# Reading an antibody interface, one change at a time

The target is an N-acetyltransferase domain-containing protein from Actinomycetota.

Target sequence: MLTLRSTYLTGIFLENARTARVEDSNELEKLASKANEEMIQKRGGPTLDLLNPYYGDLPLMFSEAFESEDSEVVVGTIDEVIVGFGIAEIYELQDGAPHASIRSLYVEEEARSVGVGEVMMGALLDWAAERKAMAIDAVALPGDRQTKNFYETHGLVARAITVQRNLH

Starting antibody, numbered straight along each chain, with H: for its heavy chain, L: for its light chain and no prefix for target residues: VH: EVKLVESGGGLVKPGGSLKLSCAASGFPFDDYLMSWVRQSPEKRLEWVAEVTRRKGVTYYPDTVTGRFTISRDNAKNILYLEMSSLRSEDTAMYYCTRISLMPNYTFAIDYWGQGTLVTVSA VL: DILLTQSPASLSASVGETVTITCRASENIYSNLAWYQQKQGKSPQLLVYNANNLEEGVPSRFSGSGSDTQFSLKINTLQPEDFGTYYCQHDGYKTTTFGGGTKLEIK

This is the structural model for those sequences.
Amino acid sequence: MLTLRSTYLTGIFLENARTARVEDSNELEKLASKANEEMIQKRGGPTLDLLNPYYGDLPLMFSEAFESEDSEVVVGTIDEVIVGFGIAEIYELQDGAPHASIRSLYVEEEARSVGVGEVMMGALLDWAAERKAMAIDAVALPGDRQTKNFYETHGLVARAITVQRNLH
Amino acid sequence: EVKLVESGGGLVKPGGSLKLSCAASGFPFDDYLMSWVRQSPEKRLEWVAEVTRRKGVTYYPDTVTGRFTISRDNAKNILYLEMSSLRSEDTAMYYCTRISLMPNYTFAIDYWGQGTLVTVSA
Amino acid sequence: DILLTQSPASLSASVGETVTITCRASENIYSNLAWYQQKQGKSPQLLVYNANNLEEGVPSRFSGSGSDTQFSLKINTLQPEDFGTYYCQHDGYKTTTFGGGTKLEIK
């Protein structure tokens, strides 16, 4: 629920998600660094990392996300301790239709499987709906069954597959 | 107790301008989408503006695009509607409304103010 | 644009009767429809969201049903306080649309 009517005060003691604040920047940069380290070990991850417009500059990535009307950064917490983050962005198709894209969704390994990813995904979906997005997309790297299954649980299905061959 | 109190309505000539205000209390204002809905003398309801929570992204129907501007002051808990180039068709009761996100990513207006009357007459 | 057509435009009924008001959408809107009640001289109030969910505090004699393009609001055993005007509403991408209203009057 996007509103605070039903969930406002109950999330303090368990897993929760909230909009990130500028004061979260140090923790976000640590989590994003860990997320990148895990990503580059996966097939397709090194190329995906180098395609990132903010490659090598996590502070700039978050500062611009905080300023942009078309970005949302969330943190996931357990007992108010930040253990995960997510970033989504709005982009427009050529006909002007808004779509949302999940750029990052990460939970520390030790905090996985207790529902933090679910509450963060819910927060990003609520935000995308608020922004009138007609669809939400994400990238799951080949062989990453946990991420693929997670998105499928939320109704995302494959639309395109990127294939690559080394030439050298 | 949720309260939405509109003000700023009145009589204005065609082509004129008017600014409506809505004082909100009893809920965390900056956590809710807000909108304006008008009701014509014929009792038809029409949505005329919406603004998102914190970054203030706005949406308008074609009937008012370019003439109406919604804004919010989250520090003061006030919602605004600036209306310009007013026409007789804009004569209506203007309601400040709070929008809640419901299950399945749908929206509903769960609170309405009592309204402020705008009359556009030559 | 999505048009919502309410029927009937007006209805006379006695206390204790059961009435049904319909709302037809010009396109498939799945279950994305709300119902509002407006009593004379008052602001509208939410009754039903997502086609068939009652808002908190709404008496159980009200029920919403339907999906896709055909929707109904049913009021069992009318009470004196139920007379007024009822509106359906769709909140869609870039537009929010209201039906034309159904005025429910005491016979």
């Amino acid at each position: 629920m996007l509103t605070l009517r039903s969930t406002y005060l109950t999330g303090i003691f368990l897993e929760n998600a909230r909009t990130a604040r500028v004061e979260d920047s140090n923790e976000l940069e640590k989590l994003a660094s860990k997320a990148n380290e895990e990503m580059i070990q996966k097939r397709g991850g090194p190329t995906l990392d180098l395609l990132n417009p903010y490659y090598g500059d996590l502070p700039l990535m978050f500062s611009e996300a905080f300023e942009s009307e078309d970005s949302e950064v969330v943190v996931g917490t357990i007992d108010e301790v930040i253990v995960g983050f997510g970033i989504a962005e709005i982009y427009e198709l050529q006909d002007g239709a808004p779509h949302a894209s999940i750029r990052s969704l990460y939970v520390e390994e030790e905090a996985r499987s207790v529902g933090v990813g679910e509450v963060m995904m819910g927060a990003l979906l609520d935000w995308a709906a608020e922004r009138k997005a007609m669809a939400i997309d994400a990238v799951a790297l080949p062989g990453d069954r946990q991420t693929k299954n997670f998105y499928e649980t939320h109704g995302l299905v494959a639309r395109a597959i990127t294939v690559q061959r080394n030439l050298h | 107790e949720v309260k939405l109190v509109e003000s700023g309505g009145g009589l204005v000539k065609p082509g004129g301008s008017l600014k409506l205000s809505c004082a909100a209390s009893g809920f965390p204002f900056d956590d809710y989408l807000m909108s304006w809905v008008r009701q014509s003398p014929e009792k038809r309801l029409e949505w005329v503006a919406e603004v998102t929570r914190r970054k203030g992204v706005t949406y308008y129907p074609d009937t008012v695009t370019g003439r109406f501007t919604i804004s919010r002051d989250n520090a003061k808990n006030i919602l605004y509607l600036e209306m310009s180039s007013l026409r007789s068709e804009d004569t209506a009761m203007y309601y400040c409304t709070r929008i809640s996100l419901m299950p399945n990513y749908t929206f509903a207006i769960d609170y309405w103010g009592q309204g402020t009357l705008v009359t556009v007459s030559a | 644009d999505i048009l919502l057509t309410q029927s009937p435009a007006s209805l006379s009924a006695s206390v204790g009767e059961t009435v049904t008001i319909t709302c037809r959408a010009s396109e498939n809107i799945y279950s994305n429809l709300a119902w509002y009640q407006q009593k004379q001289g008052k602001s509208p109030q939410l009754l039903v969201y997502n086609a068939n969910n009652l808002e908190e505090g709404v008496p159980s004699r009200f029920s919403g049903s339907g999906s896709d393009t055909q929707f109904s609001l049913k009021i069992n055993t009318l009470q004196p306080e139920d007379f007024g005007t009822y509106y359906c509403q769709h909140d869609g991408y870039k537009t929010t649309t209201f039906g034309g209203g159904t005025k429910l009057e005491i016979k």

The structures are computer models and the binding verdicts are calculated from them, so nothing here has been measured, and whether any of these antibodies really binds is unknown.

## 1. L:Glu55→Gln

L:Glu55 sits in CDR-L2 and has no lasting contact with the target. What happens when its negative charge is swapped for a neutral side chain of nearly the same size?

Predicted binding is essentially unchanged, and the starting antibody remains the incumbent. L:Gln55 makes no lasting contact either. The likely reason is simple: a charge that meets nothing on the target has little to lose.

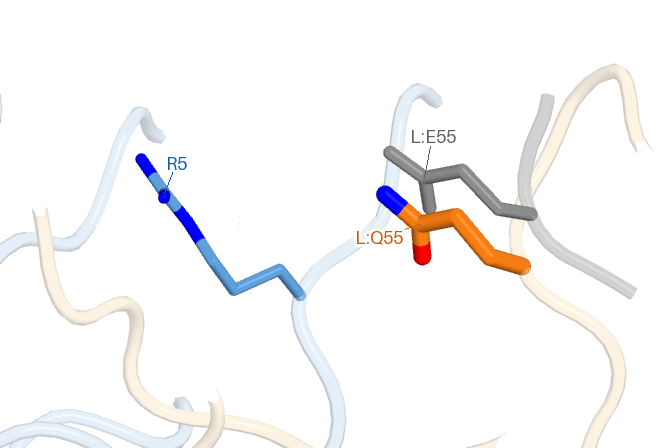
L:Glu55→Gln near target Arg5, with the old side chain in gray, the new one in orange and the target in blue. Throughout, dashed lines are the polar contacts of just the one model drawn; the text counts only contacts that most of the models share.

## 2. H:Ser100→Thr / H:Tyr105→Thr

Both residues are in CDR-H3. H:Ser100 only grazes Arg5, while H:Tyr105 lies against Leu125 and Ala129 on a target helix. Can the loop give up that aromatic ring for a small polar side chain, with a slightly larger residue at 100?

The pair is predicted to be neutral, so the incumbent stays. Neither threonine holds a lasting contact, and L:Tyr93 also loses its contact with Pro98. The contacts do not explain why these losses cost so little. Perhaps the rest of the interface carries most of the load, but two changes made together could also offset each other.

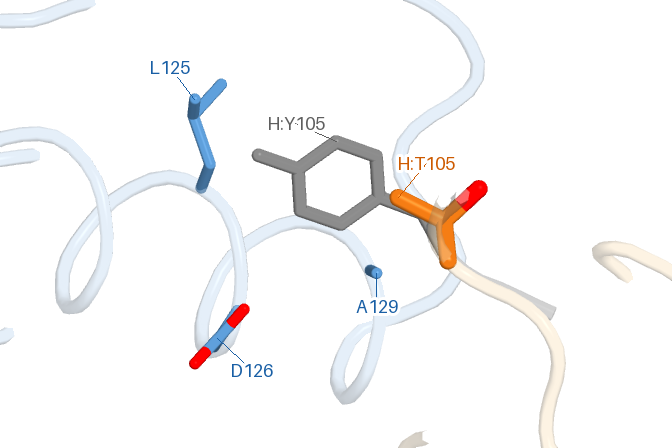
H:Tyr105→Thr beside target Leu125, Asp126 and Ala129.

## 3. H:Asp110→Asn

H:Asp110, also in CDR-H3, has no lasting contact with the target. Does removing its charge matter when the size stays almost the same?

This mutant ranks level with the incumbent, which is kept: predicted binding is unchanged. H:Asn110 touches nothing lasting, though H:Arg54 now rests against Thr19. As with L:Glu55, the altered charge probably has no partner on the target to miss it.

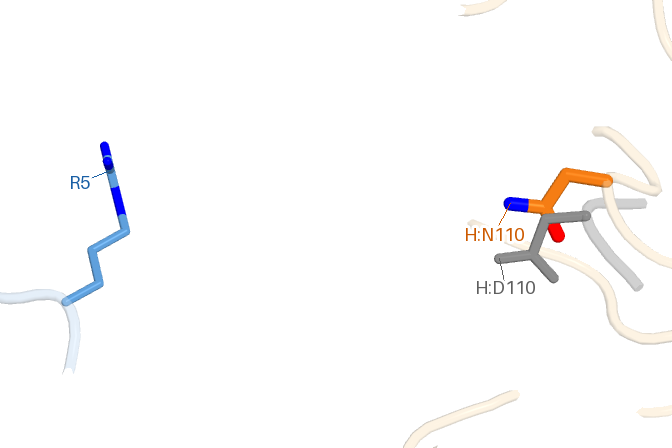
H:Asp110→Asn near target Arg5.

## 4. H:Leu101→Ile

H:Leu101 in CDR-H3 lies against Asp126 on the target helix. Isoleucine has the same size and the same greasy character, but it branches closer to the backbone. Is that difference in shape enough to register?

Predicted binding is improved, and the mutant with H:Ile101 becomes the incumbent. The new side chain still lies against Asp126, and H:Lys55 gains a hydrogen bond to the backbone of Phe66. Since size and polarity are kept, shape is the likeliest source of the gain, though the contacts show little of how it works.

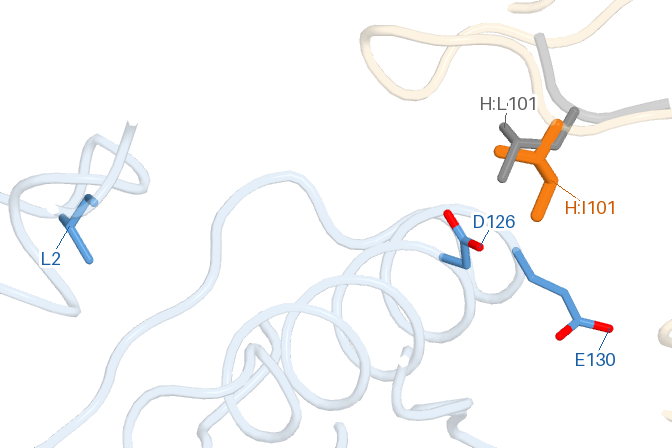
H:Leu101→Ile beside target Leu2, Asp126 and Glu130.

## 5. H:Phe107→Tyr / L:Asp91→Glu

In the incumbent, H:Phe107 of CDR-H3 lies against Ala129 and Glu130, and L:Asp91 of CDR-L3 forms a salt bridge with Lys132. What follows from adding a hydroxyl to the first and lengthening the second?

Together the changes are predicted to be neutral, and the incumbent is retained. L:Glu91 keeps the salt bridge, as its unchanged charge would suggest. H:Tyr107 has only slight contact with Ala129 and Lys132. Elsewhere, H:Ile101 reaches Glu130 and L:Tyr93 reaches Gly96, while H:Tyr59 loses its hydrogen bond to the backbone of Arg131.

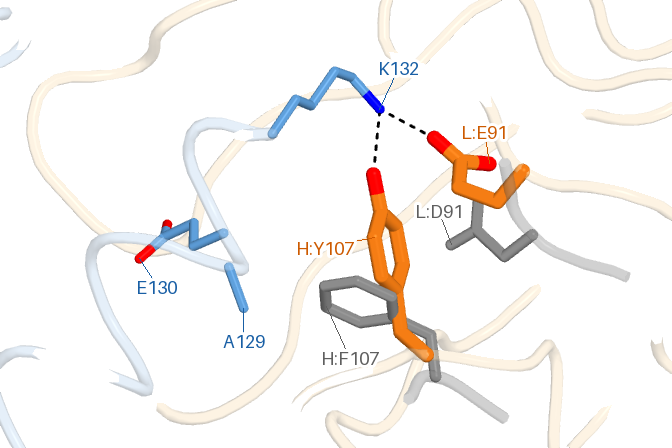
H:Phe107→Tyr and L:Asp91→Glu beside target Ala129, Glu130 and Lys132.

## 6. L:Tyr93→Trp

L:Tyr93 in CDR-L3 lies against Ala97, Pro98 and Met134, a largely nonpolar patch. Would a larger aromatic ring do more there?

Predicted binding is unchanged, so the incumbent holds its place. L:Trp93 keeps all three contacts and adds Gly96, while the antibody shifts somewhat on the target. Both residues offer a broad aromatic face, which probably explains why the patch accepts either.

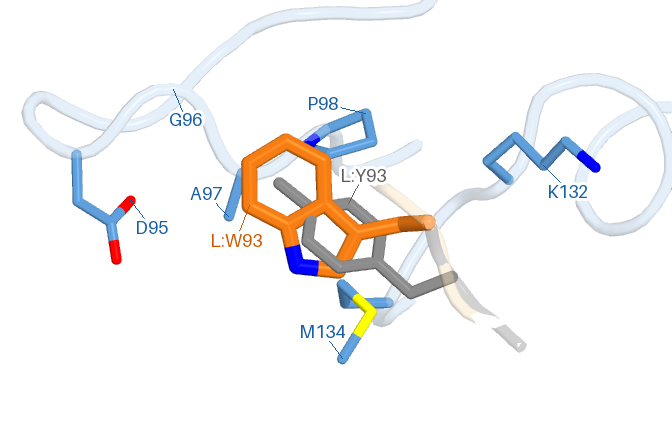
L:Tyr93→Trp beside target Asp95, Gly96, Ala97, Pro98, Lys132 and Met134.

## 7. H:Lys55→Leu / H:Tyr105→Phe

H:Lys55 in CDR-H2 hydrogen-bonds to the backbone of Ala65, Phe66, Ser68 and Ser71, and also rests against Ser68. H:Tyr105 lies against Leu125 and Asp126. How does the interface fare when the lysine turns greasy and the tyrosine loses its hydroxyl?

Predicted binding is much weaker, and the incumbent stands. The model no longer places the antibody reliably, so the new contacts cannot be read. Leucine cannot make the lysine's hydrogen bonds, which is a probable cause, but this mutant does not separate the two changes.

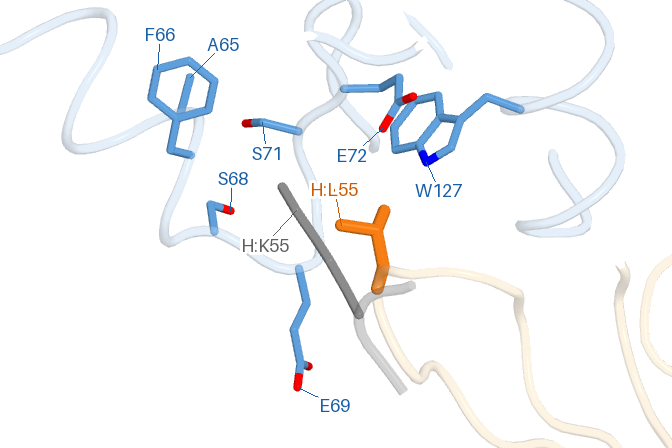
H:Lys55→Leu laid onto the earlier design's pose, beside target Ala65, Phe66, Ser68, Glu69, Ser71, Glu72 and Trp127.

## 8. H:Glu50→Leu / L:Tyr93→Leu

H:Glu50 in CDR-H2 forms a salt bridge with Lys132, and L:Tyr93 covers Ala97, Pro98 and Met134. Can leucine stand in for both?

The combination is predicted to be strongly deleterious, and the incumbent is unchanged. No dependable placement emerges, so there are no new contacts to interpret. Leucine has no charge to pair with Lys132, a likely part of the trouble, but the loss of the aromatic ring at L:93 may contribute too.

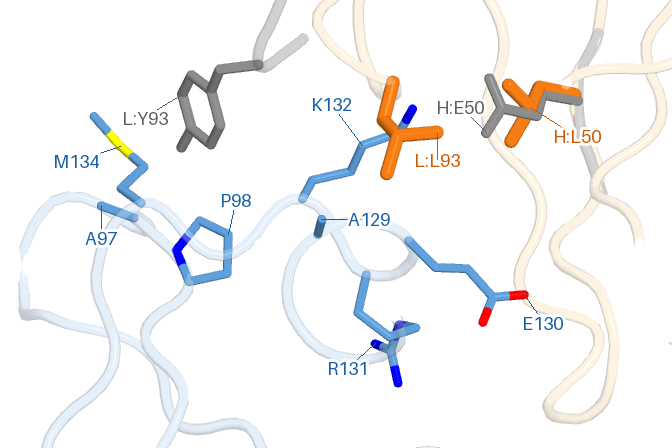
H:Glu50→Leu and L:Tyr93→Leu laid onto the earlier design's pose, beside target Ala97, Pro98, Ala129, Glu130, Arg131, Lys132 and Met134.

## 9. H:Thr52→His

H:Thr52 in CDR-H2 is a small residue resting against Glu130. Is there room, and use, for a histidine ring?

Predicted binding drops sharply for this single change, leaving the incumbent in place. The model is too uncertain to show what H:His52 touches. Histidine is considerably larger than threonine, so crowding is a reasonable guess, though not one the model can confirm.

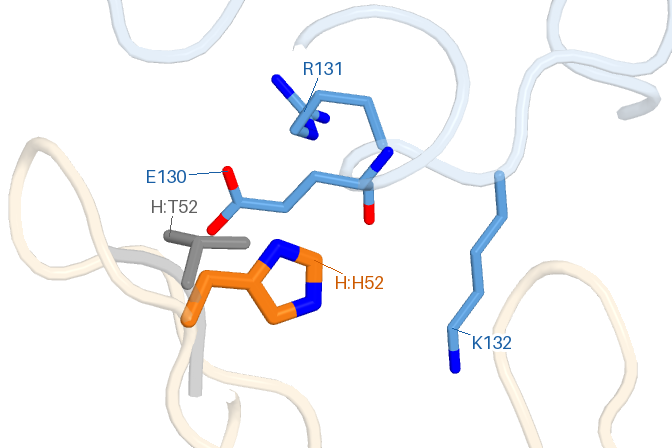
H:Thr52→His beside target Glu130, Arg131 and Lys132.

## 10. H:Val57→Gly

H:Val57, near the end of CDR-H2, lies against Glu69 and Arg131. What is its modest side chain worth?

A great deal, by this prediction: the mutant binds much more weakly, and the incumbent remains. H:Gly57 has no lasting contact with the target. H:Lys55 also loses its hydrogen bond to the backbone of Phe66, and H:Tyr59 loses its own to the backbone of Arg131. Glycine has no side chain to fill the space valine occupied, which probably underlies the loss.

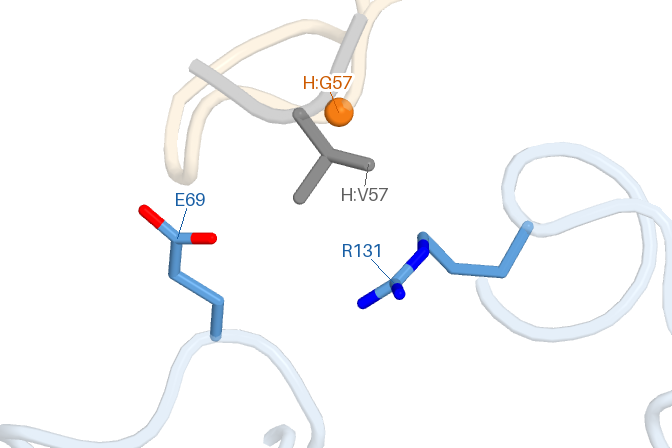
H:Val57→Gly beside target Glu69 and Arg131.

## 11. H:Leu33→Pro / H:Tyr59→His

H:Leu33 in CDR-H1 lies against Glu130. H:Tyr59 in CDR-H2 hydrogen-bonds to both the side chain and the backbone of Arg131 and rests against Lys132. Do proline and histidine preserve these roles?

Predicted binding is far weaker, so neither change is carried forward. H:Pro33 still meets Glu130, but H:His59 holds nothing lasting. H:Ile101 gains Glu130, and H:Lys55 loses the backbone of Phe66. The smaller ring at 59 may fail to replace tyrosine's contacts, yet proline's effect cannot be ruled out.

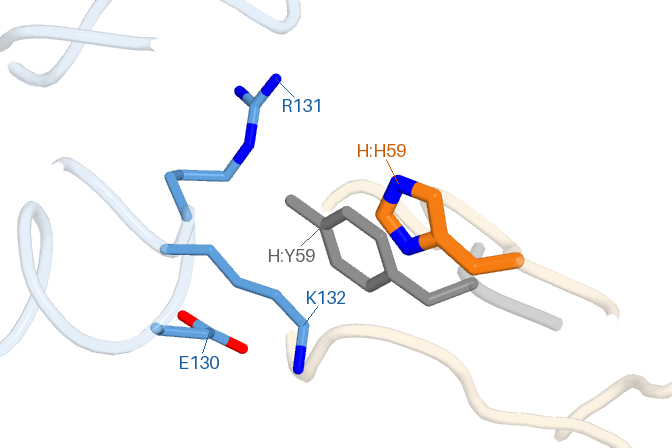
H:Tyr59→His beside target Glu130, Arg131 and Lys132.

## 12. H:Arg53→Asn

H:Arg53 in CDR-H2 engages Glu130 in three ways: a salt bridge, close packing and a hydrogen bond from its own backbone. Can a shorter, neutral side chain keep hold of that residue?

This change is predicted to be severely deleterious, and the incumbent survives. The antibody's position can no longer be trusted, so the contacts of H:Asn53 are unknown. Asparagine carries no charge and cannot form the salt bridge with Glu130, the most likely reason for the loss.

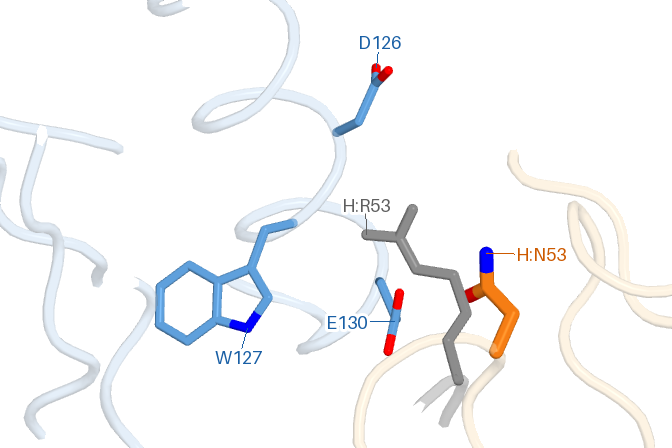
H:Arg53→Asn beside target Asp126, Trp127 and Glu130.

## 13. H:Glu50→Ile / H:Lys55→Arg

H:Glu50 again brings its salt bridge to Lys132, and H:Lys55 its hydrogen bonds to the backbone of Ala65, Phe66, Ser68 and Ser71. What if the first becomes greasy while the second keeps its positive charge?

Predicted binding is greatly reduced, and the incumbent is kept. Once more the model offers no reliable placement. Isoleucine cannot pair with Lys132, which may be the main fault, but the arginine change is present as well.

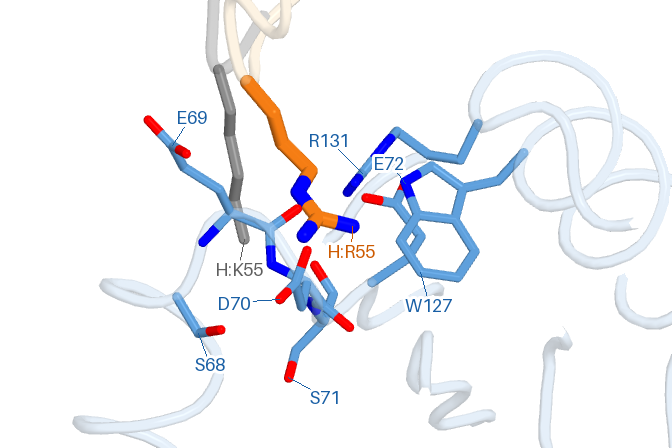
H:Lys55→Arg laid onto the earlier design's pose, beside target Ser68, Glu69, Asp70, Ser71, Glu72, Trp127 and Arg131.

## 14. H:Lys55→Arg / L:Asp91→Gly

Here the arginine returns with H:Glu50 intact, alongside the loss of L:Asp91 and its salt bridge to Lys132. How does this pairing compare?

Predicted binding is weaker, though the fall is less severe than in the previous mutant, and the incumbent stays. H:Arg55 bonds to the backbone of Phe66, Ser68 and Ser71 and adds a salt bridge with Glu72, but loses Ala65. L:Gly91 touches nothing lasting, while H:Tyr105 gains Ala129. Glycine's missing charge may explain the decline, but the arginine could share the blame.

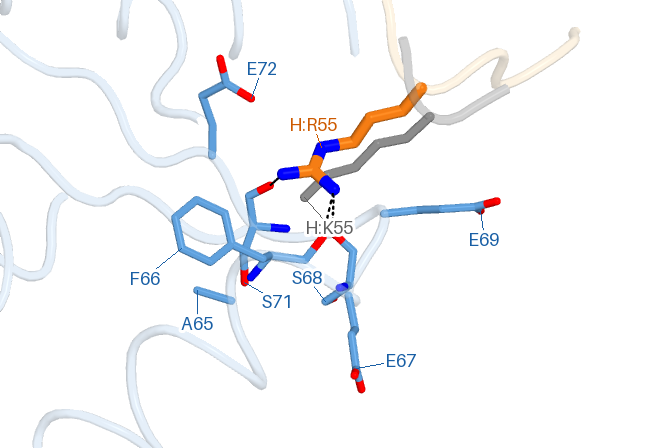
H:Lys55→Arg beside target Ala65, Phe66, Glu67, Ser68, Glu69, Ser71 and Glu72.

## 15. H:Phe107→Leu / L:Thr96→Trp

H:Phe107 lies against Ala129 and Glu130, while L:Thr96 in CDR-L3 has no lasting contact. What comes of trading an aromatic ring for a smaller greasy side chain on one chain, and adding a large ring on the other?

Predicted binding is much stronger, and this mutant becomes the incumbent. H:Leu107 keeps Ala129, L:Trp96 only brushes Lys132, and L:Tyr93 gains Gly96. Two hydrogen bonds disappear: H:Lys55 to the backbone of Phe66, and H:Tyr59 to the backbone of Arg131. Leucine's greasy character suits Ala129, but the contacts do not explain so large a gain or show which change drives it.

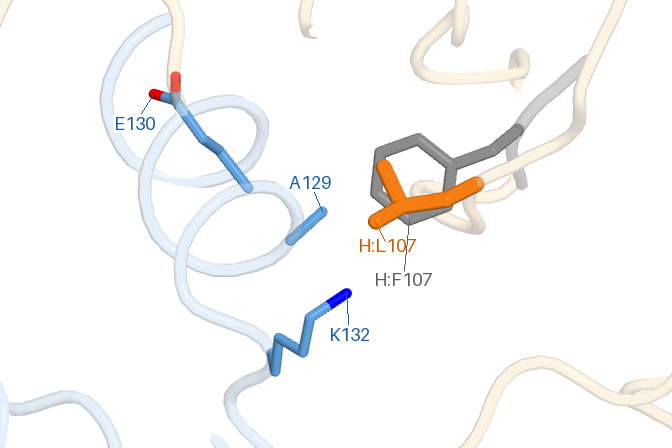
H:Phe107→Leu beside target Ala129, Glu130 and Lys132.

## The best design

The last mutant is the best overall, with predicted binding far stronger than the starting antibody's. It carries H:Leu101→Ile, H:Phe107→Leu and L:Thr96→Trp.

Final antibody: VH: EVKLVESGGGLVKPGGSLKLSCAASGFPFDDYLMSWVRQSPEKRLEWVAEVTRRKGVTYYPDTVTGRFTISRDNAKNILYLEMSSLRSEDTAMYYCTRISIMPNYTLAIDYWGQGTLVTVSA VL: DILLTQSPASLSASVGETVTITCRASENIYSNLAWYQQKQGKSPQLLVYNANNLEEGVPSRFSGSGSDTQFSLKINTLQPEDFGTYYCQHDGYKTWTFGGGTKLEIK

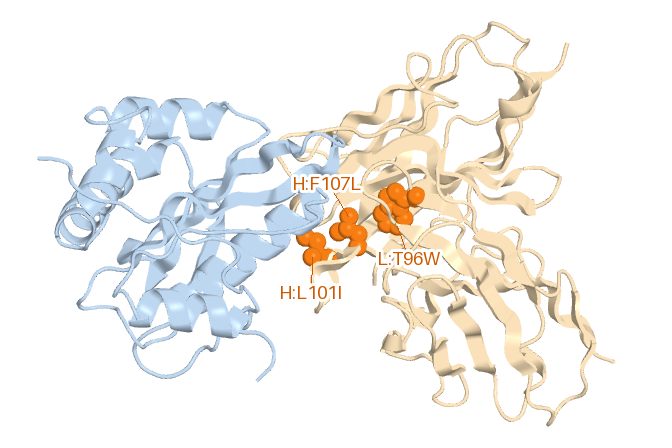
The whole final complex, with the target in pale blue, the antibody in pale orange and the side chains that differ from the start as orange spheres.

## What this target wants from a binder

The predictions favor a binder that grips mainly through CDR-H2, where opposite charges meet. They favor a positive, long side chain at H:53 for Glu130 and a negative one at H:50 for Lys132. The case for H:53 rests on a single change; both replacements at H:50 came with a partner. At H:55, lysine is the safest choice because it reaches the backbone between Ala65 and Ser71. Arginine appears only in weaker pairs, so its own cost is unsettled.

Between these charges, the predictions favor small threonine at H:52 and a real side chain, such as valine, at H:57. Tyrosine is the better-supported choice at H:59, though histidine was tried only alongside proline at H:33.

Around the helix residues Asp126 and Ala129, compact greasy side chains look favorable: isoleucine at H:101 on its own evidence, leucine at H:107 only together with tryptophan at L:96. An aromatic residue at L:93 suits the patch from Gly96 to Pro98 and Met134, and an acid at L:91 can pair with Lys132. H:105 remains ambiguous, since threonine there was tolerated in one pair and phenylalanine appeared in a failing one.

What the predictions advise against is neutralizing the charges at H:50 and H:53, enlarging H:52 to histidine, or stripping H:57 to glycine. Charge changes at L:55 and H:110, away from lasting contacts, appear to matter little.